The target is the KH-like domain of the GTPase Der from Heliobacterium modesticaldum.

Target sequence: RRISTSVLNELLADIQRVTPAPTDRGRRLKILFVTQTAVKPPTFVFFVNDEDLFHFSYRRHVENRFRETFGFEGVPMRFFIRERE

Starting antibody Fv, with its heavy chain (HC) and light chain (LC) each numbered sequentially: VH: DVQLQESGPSLVKPSQTLSLTCSVTGDSVTNGYSSWIRKFPGNRLEYMGYVSSSGDTYYNPSLKSRISITRDTSKNQYYLDLNSVTTEDTATYYCANTTYYYWGQGTLVTVSA VL: DIVLTQSPATLSVTPGNSVSLSCRASQSVGKALHWYQQKSHESPRLLIKYATSLLSGIPSRFSGSGSGTDFTLSINSVETEDFGMYFCQQLYSDPNTFGGGTKLEIK

In silico complex, binder last:
């Protein structure tokens, strides 16, 4: 199942608006962009300002929102993080 | 505050190209997804397409090759071109930022001989 | 295309009473469903995002429920400013589609 990039980024914006990432020494994770690169299994790439800020608990929160919103229960999802300047 | 405003002709003849402009103030046209949505008589809404922050486009297959959505970042505007219109294209046309939920007021375009 | 069927087409209500508006999808859309209000001579206004989440600034008398194929917008104690059109929109697959709308009018 392929989700359009505009819809993915709408959800990404909502997630960060509702639950901002915690700061780490005065810096805050910003997830700049998301795209889907595969459908079997559904695979998403998040582009971030600093991948070291993308801590496990916040990553799990983002993943759970995507799973819940698009109904990927019982299907493995893959999430990758890449740093972007 | 962010504001979107549609502009263009209110009357277009069949077979012509309908061209609309969305002017954006209070935010950059590149912030989010810049969309066109139309509402037909009888309250049916149709998502027409978008141009992304990077300039990538999406068009509803129902409009096939008739639609083009472009933008001019220096003017902070984006545009709808719909070719070869018929009376069935009579609708209220909305520009909208569908990432952050800003909508223009809409402009009625009538296609009539 | 995913078809969204809204019912009833018209709902007449006396202010102060509560109502529920239905949106049914032709296939599962998860929670990727938004609810809009459109009053006469106004642009659409997003009320509920992702089936259940109320937008900031929307009165708490509005609520959304459902997932998959069956969704409900509820208005507890309708006020006179609530009359108008209500649309659901699915964001699960392209093209994103809208329901046909429910007109909420004064009885």
């Amino acid at each position: 199942r392929r989700i359009s990039t505009s819809v993915l980024n709408e959800l990404l914006a909502d997630i960060q608006r509702v639950t901002p990432a915690p700061t780490d020494r005065g810096r805050r994770l910003k997830i700049l962009f998301v795209t889907q690169t595969a459908v079997k299994p559904p695979t998403f790439v998040f582009f971030v300002n600093d991948e070291d800020l993308f801590h496990f608990s916040y990553r799990r929160h983002v993943e759970n929102r995507f799973r819940e919103t698009f109904g990927f229960e019982g299907v493995p999802m893959r999430f990758f993080i890449r740093e972007r300047e | 505050d962010v504001q979107l405003q549609e502009s263009g002709p209110s009357l277009v003849k069949p077979s012509q190209t309908l061209s609309l402009t969305c002017s954006v103030t209070g935010d950059s046209v590149t912030n989010g997804y810049s969309s066109w949505i139309r509402k037909f008589p009888g309250n049916r809404l149709e998502y027409m397409g978008y141009v992304s922050s990077s300039g990538d486009t999406y068009y509803n297959p129902s409009l096939k090759s008739r639609i083009s959505i472009t933008r001019d970042t220096s003017k902070n505007q984006y545009y709808l071109d719909l070719n070869s219109v018929t009376t069935e294209d009579t609708a209220t046309y909305y520009c909208a930022n569908t990432t952050y939920y800003y909508w223009g007021q809409g402009t009625l375009v009538t296609v009539s001989a | 295309d995913i078809v969204l069927t809204q019912s009833p087409a018209t709902l007449s209500v006396t202010p102060g009473n509560s109502v529920s508006l239905s949106c049914r999808a032709s296939q599962s859309v998860g929670k990727a469903l938004h609810w809009y209000q459109q009053k006469s001579h106004e642009s659409p206004r997003l009320l509920i995002k992702y089936a259940t989440s109320l937008l900031s600034g929307i009165p708490s008398r509005f609520s959304g429920s459902g997932s998959g194929t069956d969704f409900t917008l509820s208005i507890n104690s309708v006020e006179t400013e609530d009359f108008g059109m209500y649309f659901c929109q699915q964001l699960y697959s392209d093209p994103n589609t809208f329901g046909g709308g429910t007109k909420l009018e004064i009885k």

All structures here are predicted, and every effect on binding is a computational judgment of the modelled interface, not a measurement.

## Variant 1: LC G30A

LC Gly30, in CDR-L1, only grazes target Thr69 and Gly71. With G30A, computed binding goes up, and this variant replaces the starting design as the reference, the best design so far. Ala30 rests against target Phe70, and LC Tyr92 gains a backbone hydrogen bond to target Arg1. The added methyl group probably supplies nonpolar contact that glycine cannot.

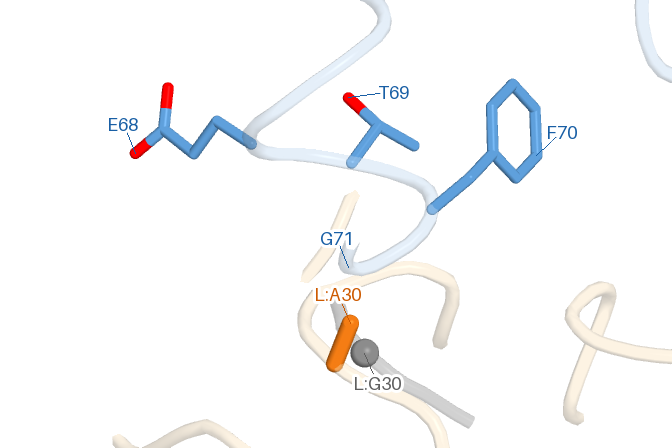
LC G30A near target Glu68, Thr69, Phe70 and Gly71, with the old residue gray, the new one orange and the target's residues blue. Dashes in these pictures mark polar contacts in a single prediction; a bond that most other predictions lack is treated as absent in the text.

## Variant 2: HC Y50I

Y50I replaces the CDR-H2 tyrosine that lies against target Ser6. The variant underperforms the reference in silico and is dropped. Ile50 still touches Ser6, so the contacts do not explain the decline.

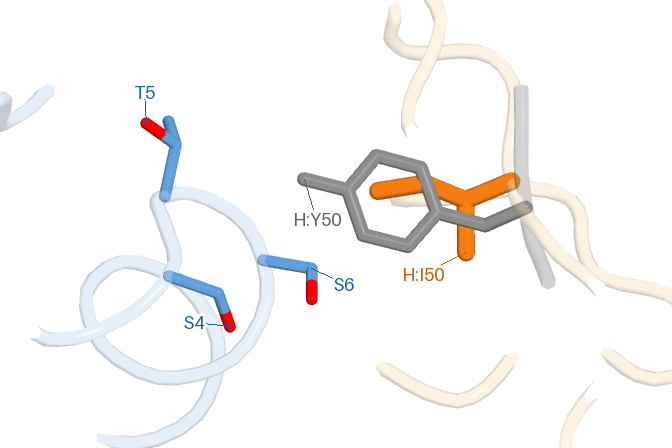
HC Y50I beside target Ser4, Thr5 and Ser6.

## Variant 3: HC Y50N

The same HC Tyr50, resting on target Ser6, now becomes asparagine. Y50N is predicted to stabilize the complex and joins LC G30A in the reference. Asn50 forms a hydrogen bond with Ser6, which suggests that this small polar residue is better served by an amide than by contact with tyrosine or isoleucine.

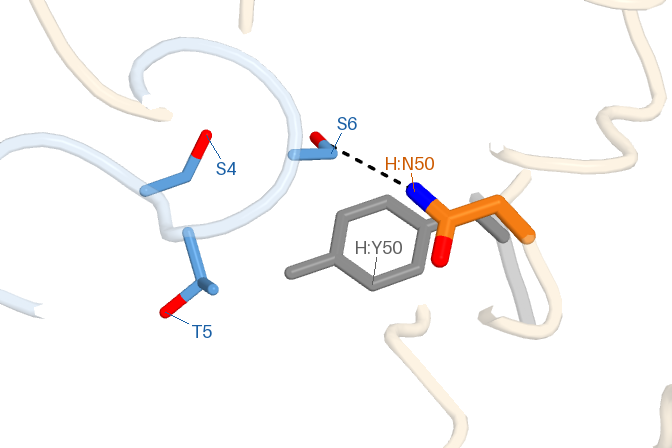
HC Y50N beside target Ser4, Thr5 and Ser6.

## Variant 4: LC H34N

LC His34, in CDR-L1, hydrogen-bonds to target Glu10. Computed binding goes down with H34N, so histidine stays. Asn34 makes only marginal contact with Glu10, probably because the shorter side chain cannot reach far enough to keep the bond.

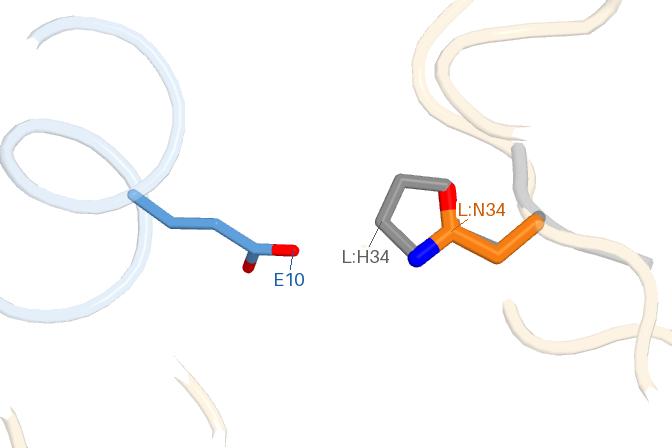
LC H34N with target Glu10.

## Variant 5: HC Y33H

Y33H changes a CDR-H1 tyrosine that lies across target Thr5, Ser6 and Asn9. The substitution is predicted to destabilize the complex and is not kept.

His33 touches Ser6 and hydrogen-bonds to target Glu10, but leaves Thr5 and Asn9. Glu10 also gains a bond to HC Thr98 while losing those to HC Tyr101 and LC His34, and HC Tyr100 meets target Arg17. The gains apparently do not make up for the smaller ring and the lost bonds.

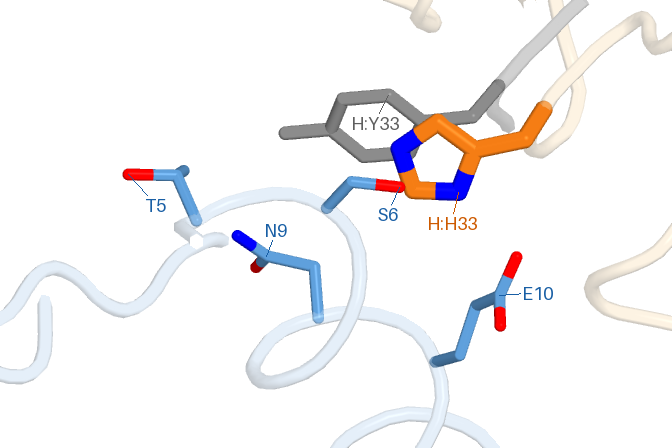
HC Y33H among target Thr5, Ser6, Asn9 and Glu10.

## Variant 6: LC K49Y

LC Lys49, a framework residue, forms a salt bridge with target Asp14 while sitting near the like charge of target Arg17. K49Y underperforms by a wide margin in silico, and the reference is unchanged.

Tyr49 touches and hydrogen-bonds to Asp14, but LC Tyr50 loses its contact there. The hydrogen bonds from HC Asn50 to target Ser6 and from LC Ala32 to target Thr69 also disappear. The salt bridge seems to be worth more than relief from the nearby repulsion, though these other losses may contribute.

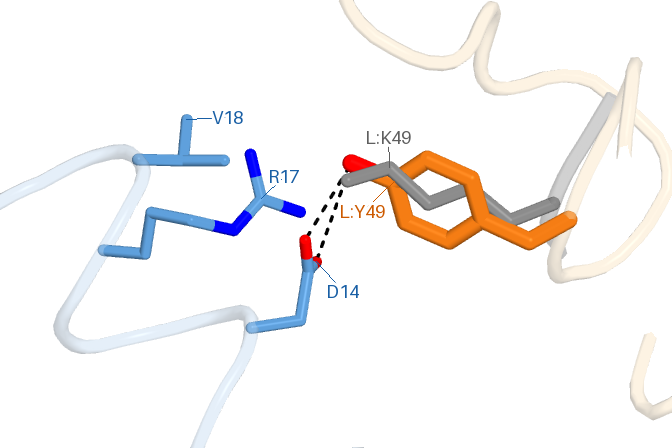
LC K49Y near target Asp14, Arg17 and Val18.

## Variant 7: LC A32N

In CDR-L1, LC Ala32 sits against target Phe70 and shares a backbone-to-backbone hydrogen bond with target Thr69. A32N sends computed binding sharply down and is discarded.

Asn32 touches both residues, but the backbone bond is gone. LC Tyr92 loses Phe70 and HC Asn50 loses its bond to target Ser6, although HC Tyr100 picks up target Arg17. The site is probably too tight for a larger, polar side chain.

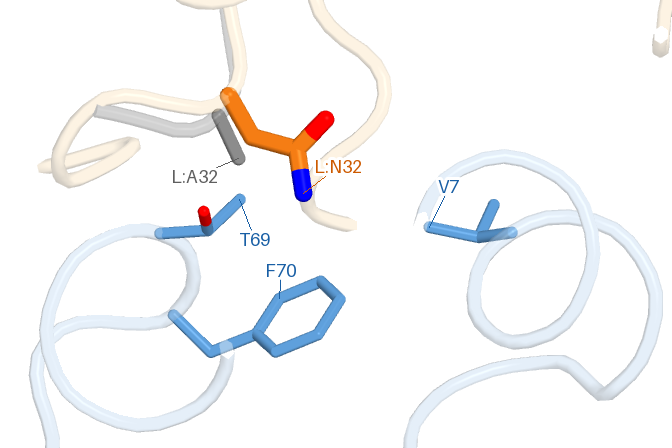
LC A32N with target Val7, Thr69 and Phe70.

## Variant 8: LC Y92H

LC Tyr92, in CDR-L3, hydrogen-bonds to target Arg1 and leans on both Arg1 and target Phe70. Y92H leaves computed binding about level, and the reference keeps tyrosine. His92 retains both partners, trading a backbone bond to Arg1 for a bond to the backbone of Phe70, while LC Ala32 settles against target Thr69. Either ring appears able to fill this role.

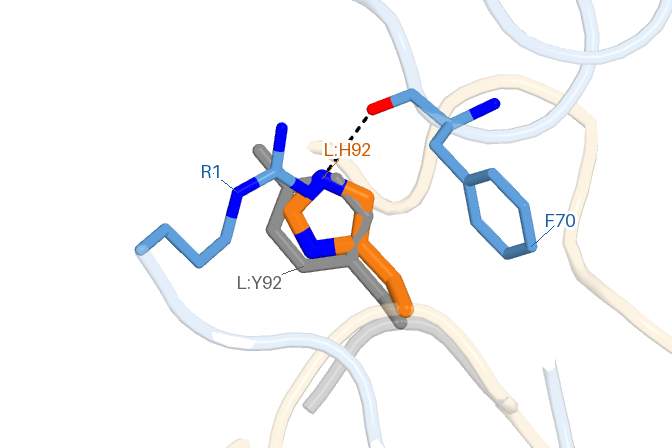
LC Y92H with target Arg1 and Phe70.

## Variant 9: HC Y33Q

Y33Q puts a flexible amide in place of the ring that covers target Thr5, Ser6 and Asn9. In silico the variant underperforms, so it is set aside.

Gln33 hydrogen-bonds to the backbone of Ser6 but no longer covers Thr5 or Asn9. HC Asn50 loses its bond to Ser6, and LC Leu91 comes away from target Val7. As with histidine, a new polar bond seems a poor exchange for broad ring contact.

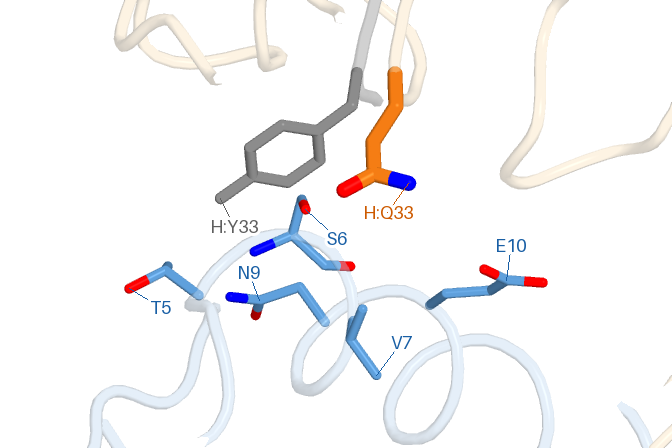
HC Y33Q among target Thr5, Ser6, Val7, Asn9 and Glu10.

## Variant 10: HC T99I

HC Thr99, in CDR-H3, only brushes target Asn9, Glu10, Ala13 and Arg17. T99I performs about as well as the reference in silico and is not carried forward.

Ile99 fits against Asn9 and Glu10, and its backbone bonds to Arg17. HC Tyr33 also gains a hydrogen bond to Asn9, and LC Ala32 rests against target Thr69. The extra contacts bring no clear predicted benefit, perhaps because covering polar groups with a hydrocarbon has its own cost.

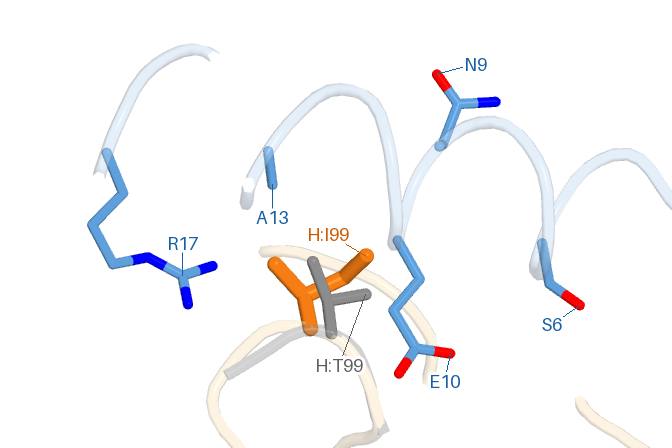
HC T99I near target Ser6, Asn9, Glu10, Ala13 and Arg17.

## Variant 11: HC Y33F

Y33F removes just the hydroxyl from the tyrosine spanning target Thr5, Ser6 and Asn9. The predicted stability of the complex is essentially unchanged, and tyrosine remains in the reference. The new ring keeps those contacts and also reaches the target's own Phe33. Alongside the histidine and glutamine results, this suggests that the six-membered ring matters and the hydroxyl is dispensable.

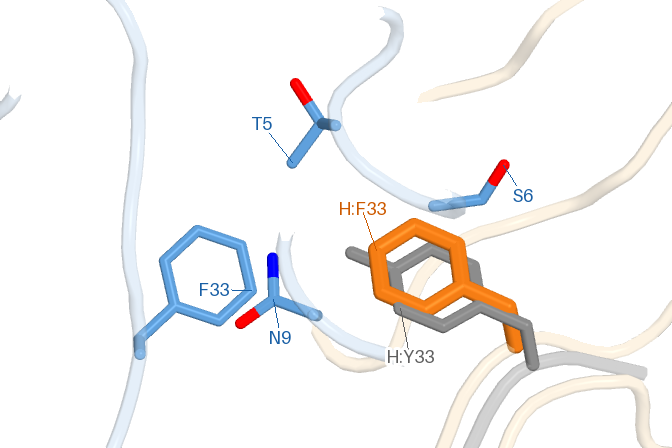
HC Y33F with target Thr5, Ser6, Asn9 and Phe33.

## Variant 12: HC T98S

T98S trims a methyl group from a CDR-H3 threonine that has only glancing contact with target Glu10. It is predicted to destabilize the complex severely, so threonine stays.

Ser98 hardly reaches Glu10 or target Ala13, but contacts shift elsewhere. HC Tyr101 loses Glu10, and LC Ala32 loses its backbone bond to target Thr69. Meanwhile HC Thr99 meets Ala13, HC Tyr100 meets Glu10, and LC Asp94 bonds to target Ser4. The branched threonine may support the loop shape that seats the antibody, since its direct contacts cannot explain so large an effect.

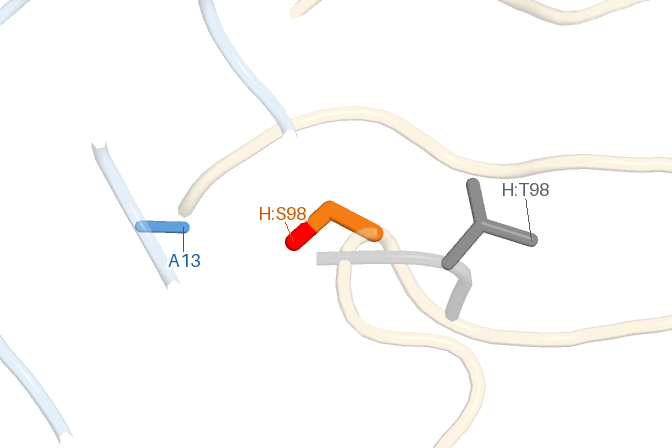
HC T98S near target Ala13, with the old binder laid onto the new pose.

## Variant 13: LC N96R

LC Asn96, in CDR-L3, lies just within reach of target Val7. N96R outperforms the reference in silico and is carried forward with LC G30A and HC Y50N.

Arg96 hydrogen-bonds to target Ser6 and forms a salt bridge with target Glu10. Glu10 gives up HC Tyr101 and LC His34 and bonds to HC Thr98, while HC Tyr100 contacts target Arg17. The same rearrangement accompanies a predicted loss in HC Y33H, so the gain likely comes from the arginine's own reach and charge.

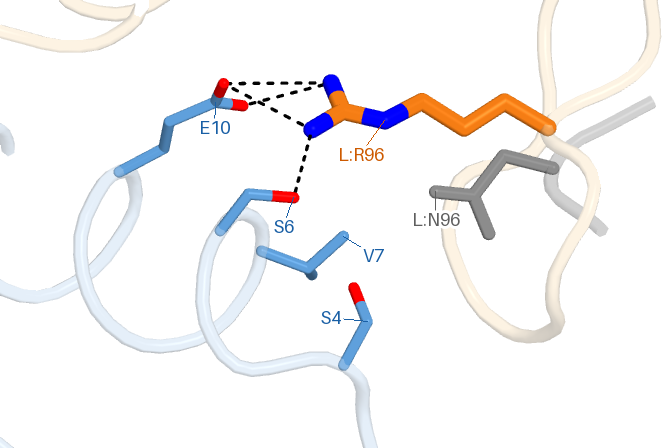
LC N96R among target Ser4, Ser6, Val7 and Glu10.

## Variant 14: LC K31N

LC Lys31, in CDR-L1, makes a salt bridge with target Glu68 and a backbone-to-backbone bond with target Thr69. Computed binding holds roughly steady with K31N, which is not adopted. Asn31 keeps the Thr69 bond and hydrogen-bonds to the backbone of Glu68. Either this salt bridge adds little or the new bond compensates for it.

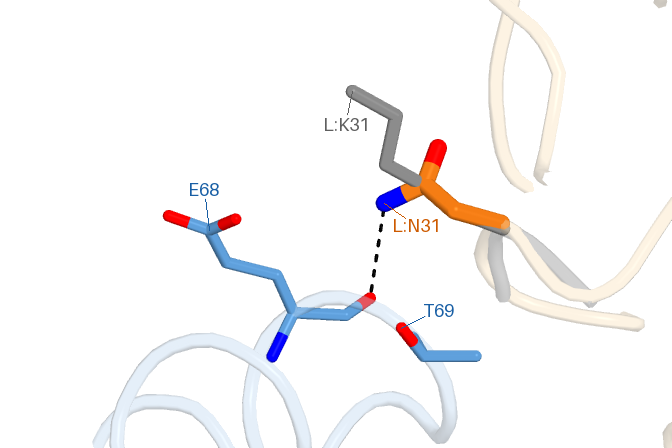
LC K31N beside target Glu68 and Thr69.

## Variant 15: HC Y33E

In the current reference, HC Tyr33 rests on target Ser6 and Asn9. With Y33E, computed binding goes down steeply, and the substitution is rejected.

Glu33 hydrogen-bonds to Ser6 but leaves Asn9. Target Glu10 loses its salt bridge to LC Arg96 and its bond to HC Thr98, returning to HC Tyr101 and LC His34. A negative charge near Glu10 probably compounds the loss of the ring.

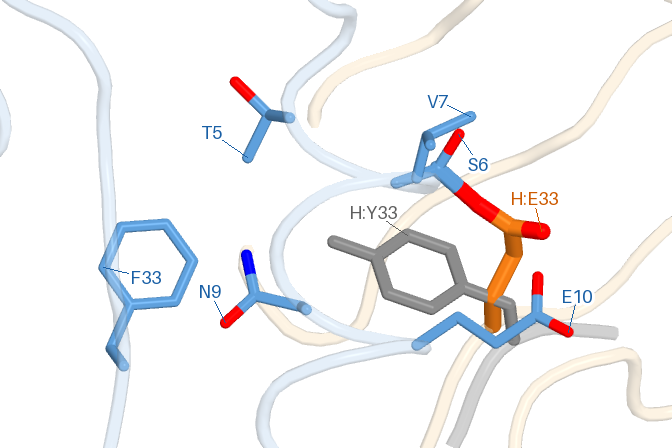
HC Y33E among target Thr5, Ser6, Val7, Asn9, Glu10 and Phe33.

## The final design

The best design is variant 13, HC Y50N + LC G30A + LC N96R. It far outperforms the starting design in silico, and its interface is predicted with confidence.

Final sequence: VH: DVQLQESGPSLVKPSQTLSLTCSVTGDSVTNGYSSWIRKFPGNRLEYMGNVSSSGDTYYNPSLKSRISITRDTSKNQYYLDLNSVTTEDTATYYCANTTYYYWGQGTLVTVSA VL: DIVLTQSPATLSVTPGNSVSLSCRASQSVAKALHWYQQKSHESPRLLIKYATSLLSGIPSRFSGSGSGTDFTLSINSVETEDFGMYFCQQLYSDPRTFGGGTKLEIK

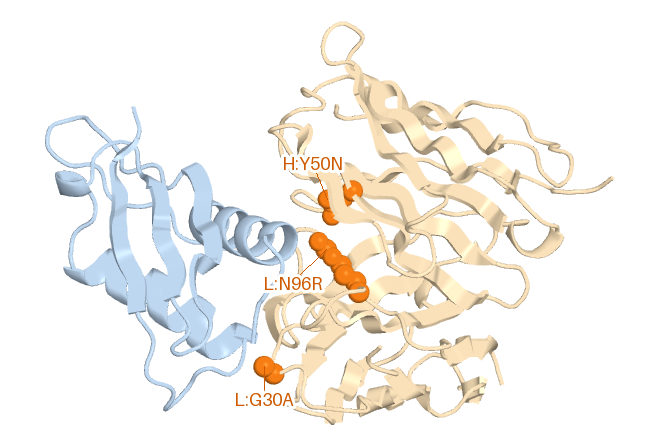
The whole final complex, with the target pale blue, the binder pale orange and the side chains that differ from the start as orange spheres.

## What the predictions favor

Along the target helix carrying Ser6, Glu10 and Asp14, the predictions favor positive partners for the acids: arginine at LC 96 for Glu10 and lysine at LC 49 for Asp14. They also favor tyrosine or phenylalanine at HC 33, over target Ser6 and Asn9, and threonine at HC 98. Asparagine is preferred at HC 50, although its bond to Ser6 is not among the final model's contacts. HC Tyr100, LC Tyr50 and LC Leu91 add contact along this helix but are untested.

Around target Thr69 and Phe70, the predictions favor small nonpolar side chains, with alanine at LC 30 and LC 32, and intact backbone bonds to Thr69. LC 92 accepts tyrosine or histidine, and LC 31 accepts lysine or asparagine.

The largest predicted penalties come from an acid at HC 33, serine at HC 98, asparagine at LC 32 and tyrosine at LC 49. Histidine or glutamine at HC 33, isoleucine at HC 50 and asparagine at LC 34 are also disfavored, though all are tested only without LC Arg96. A new hydrogen bond is generally not predicted to repay the loss of the HC 33 ring or the salt bridge to target Asp14.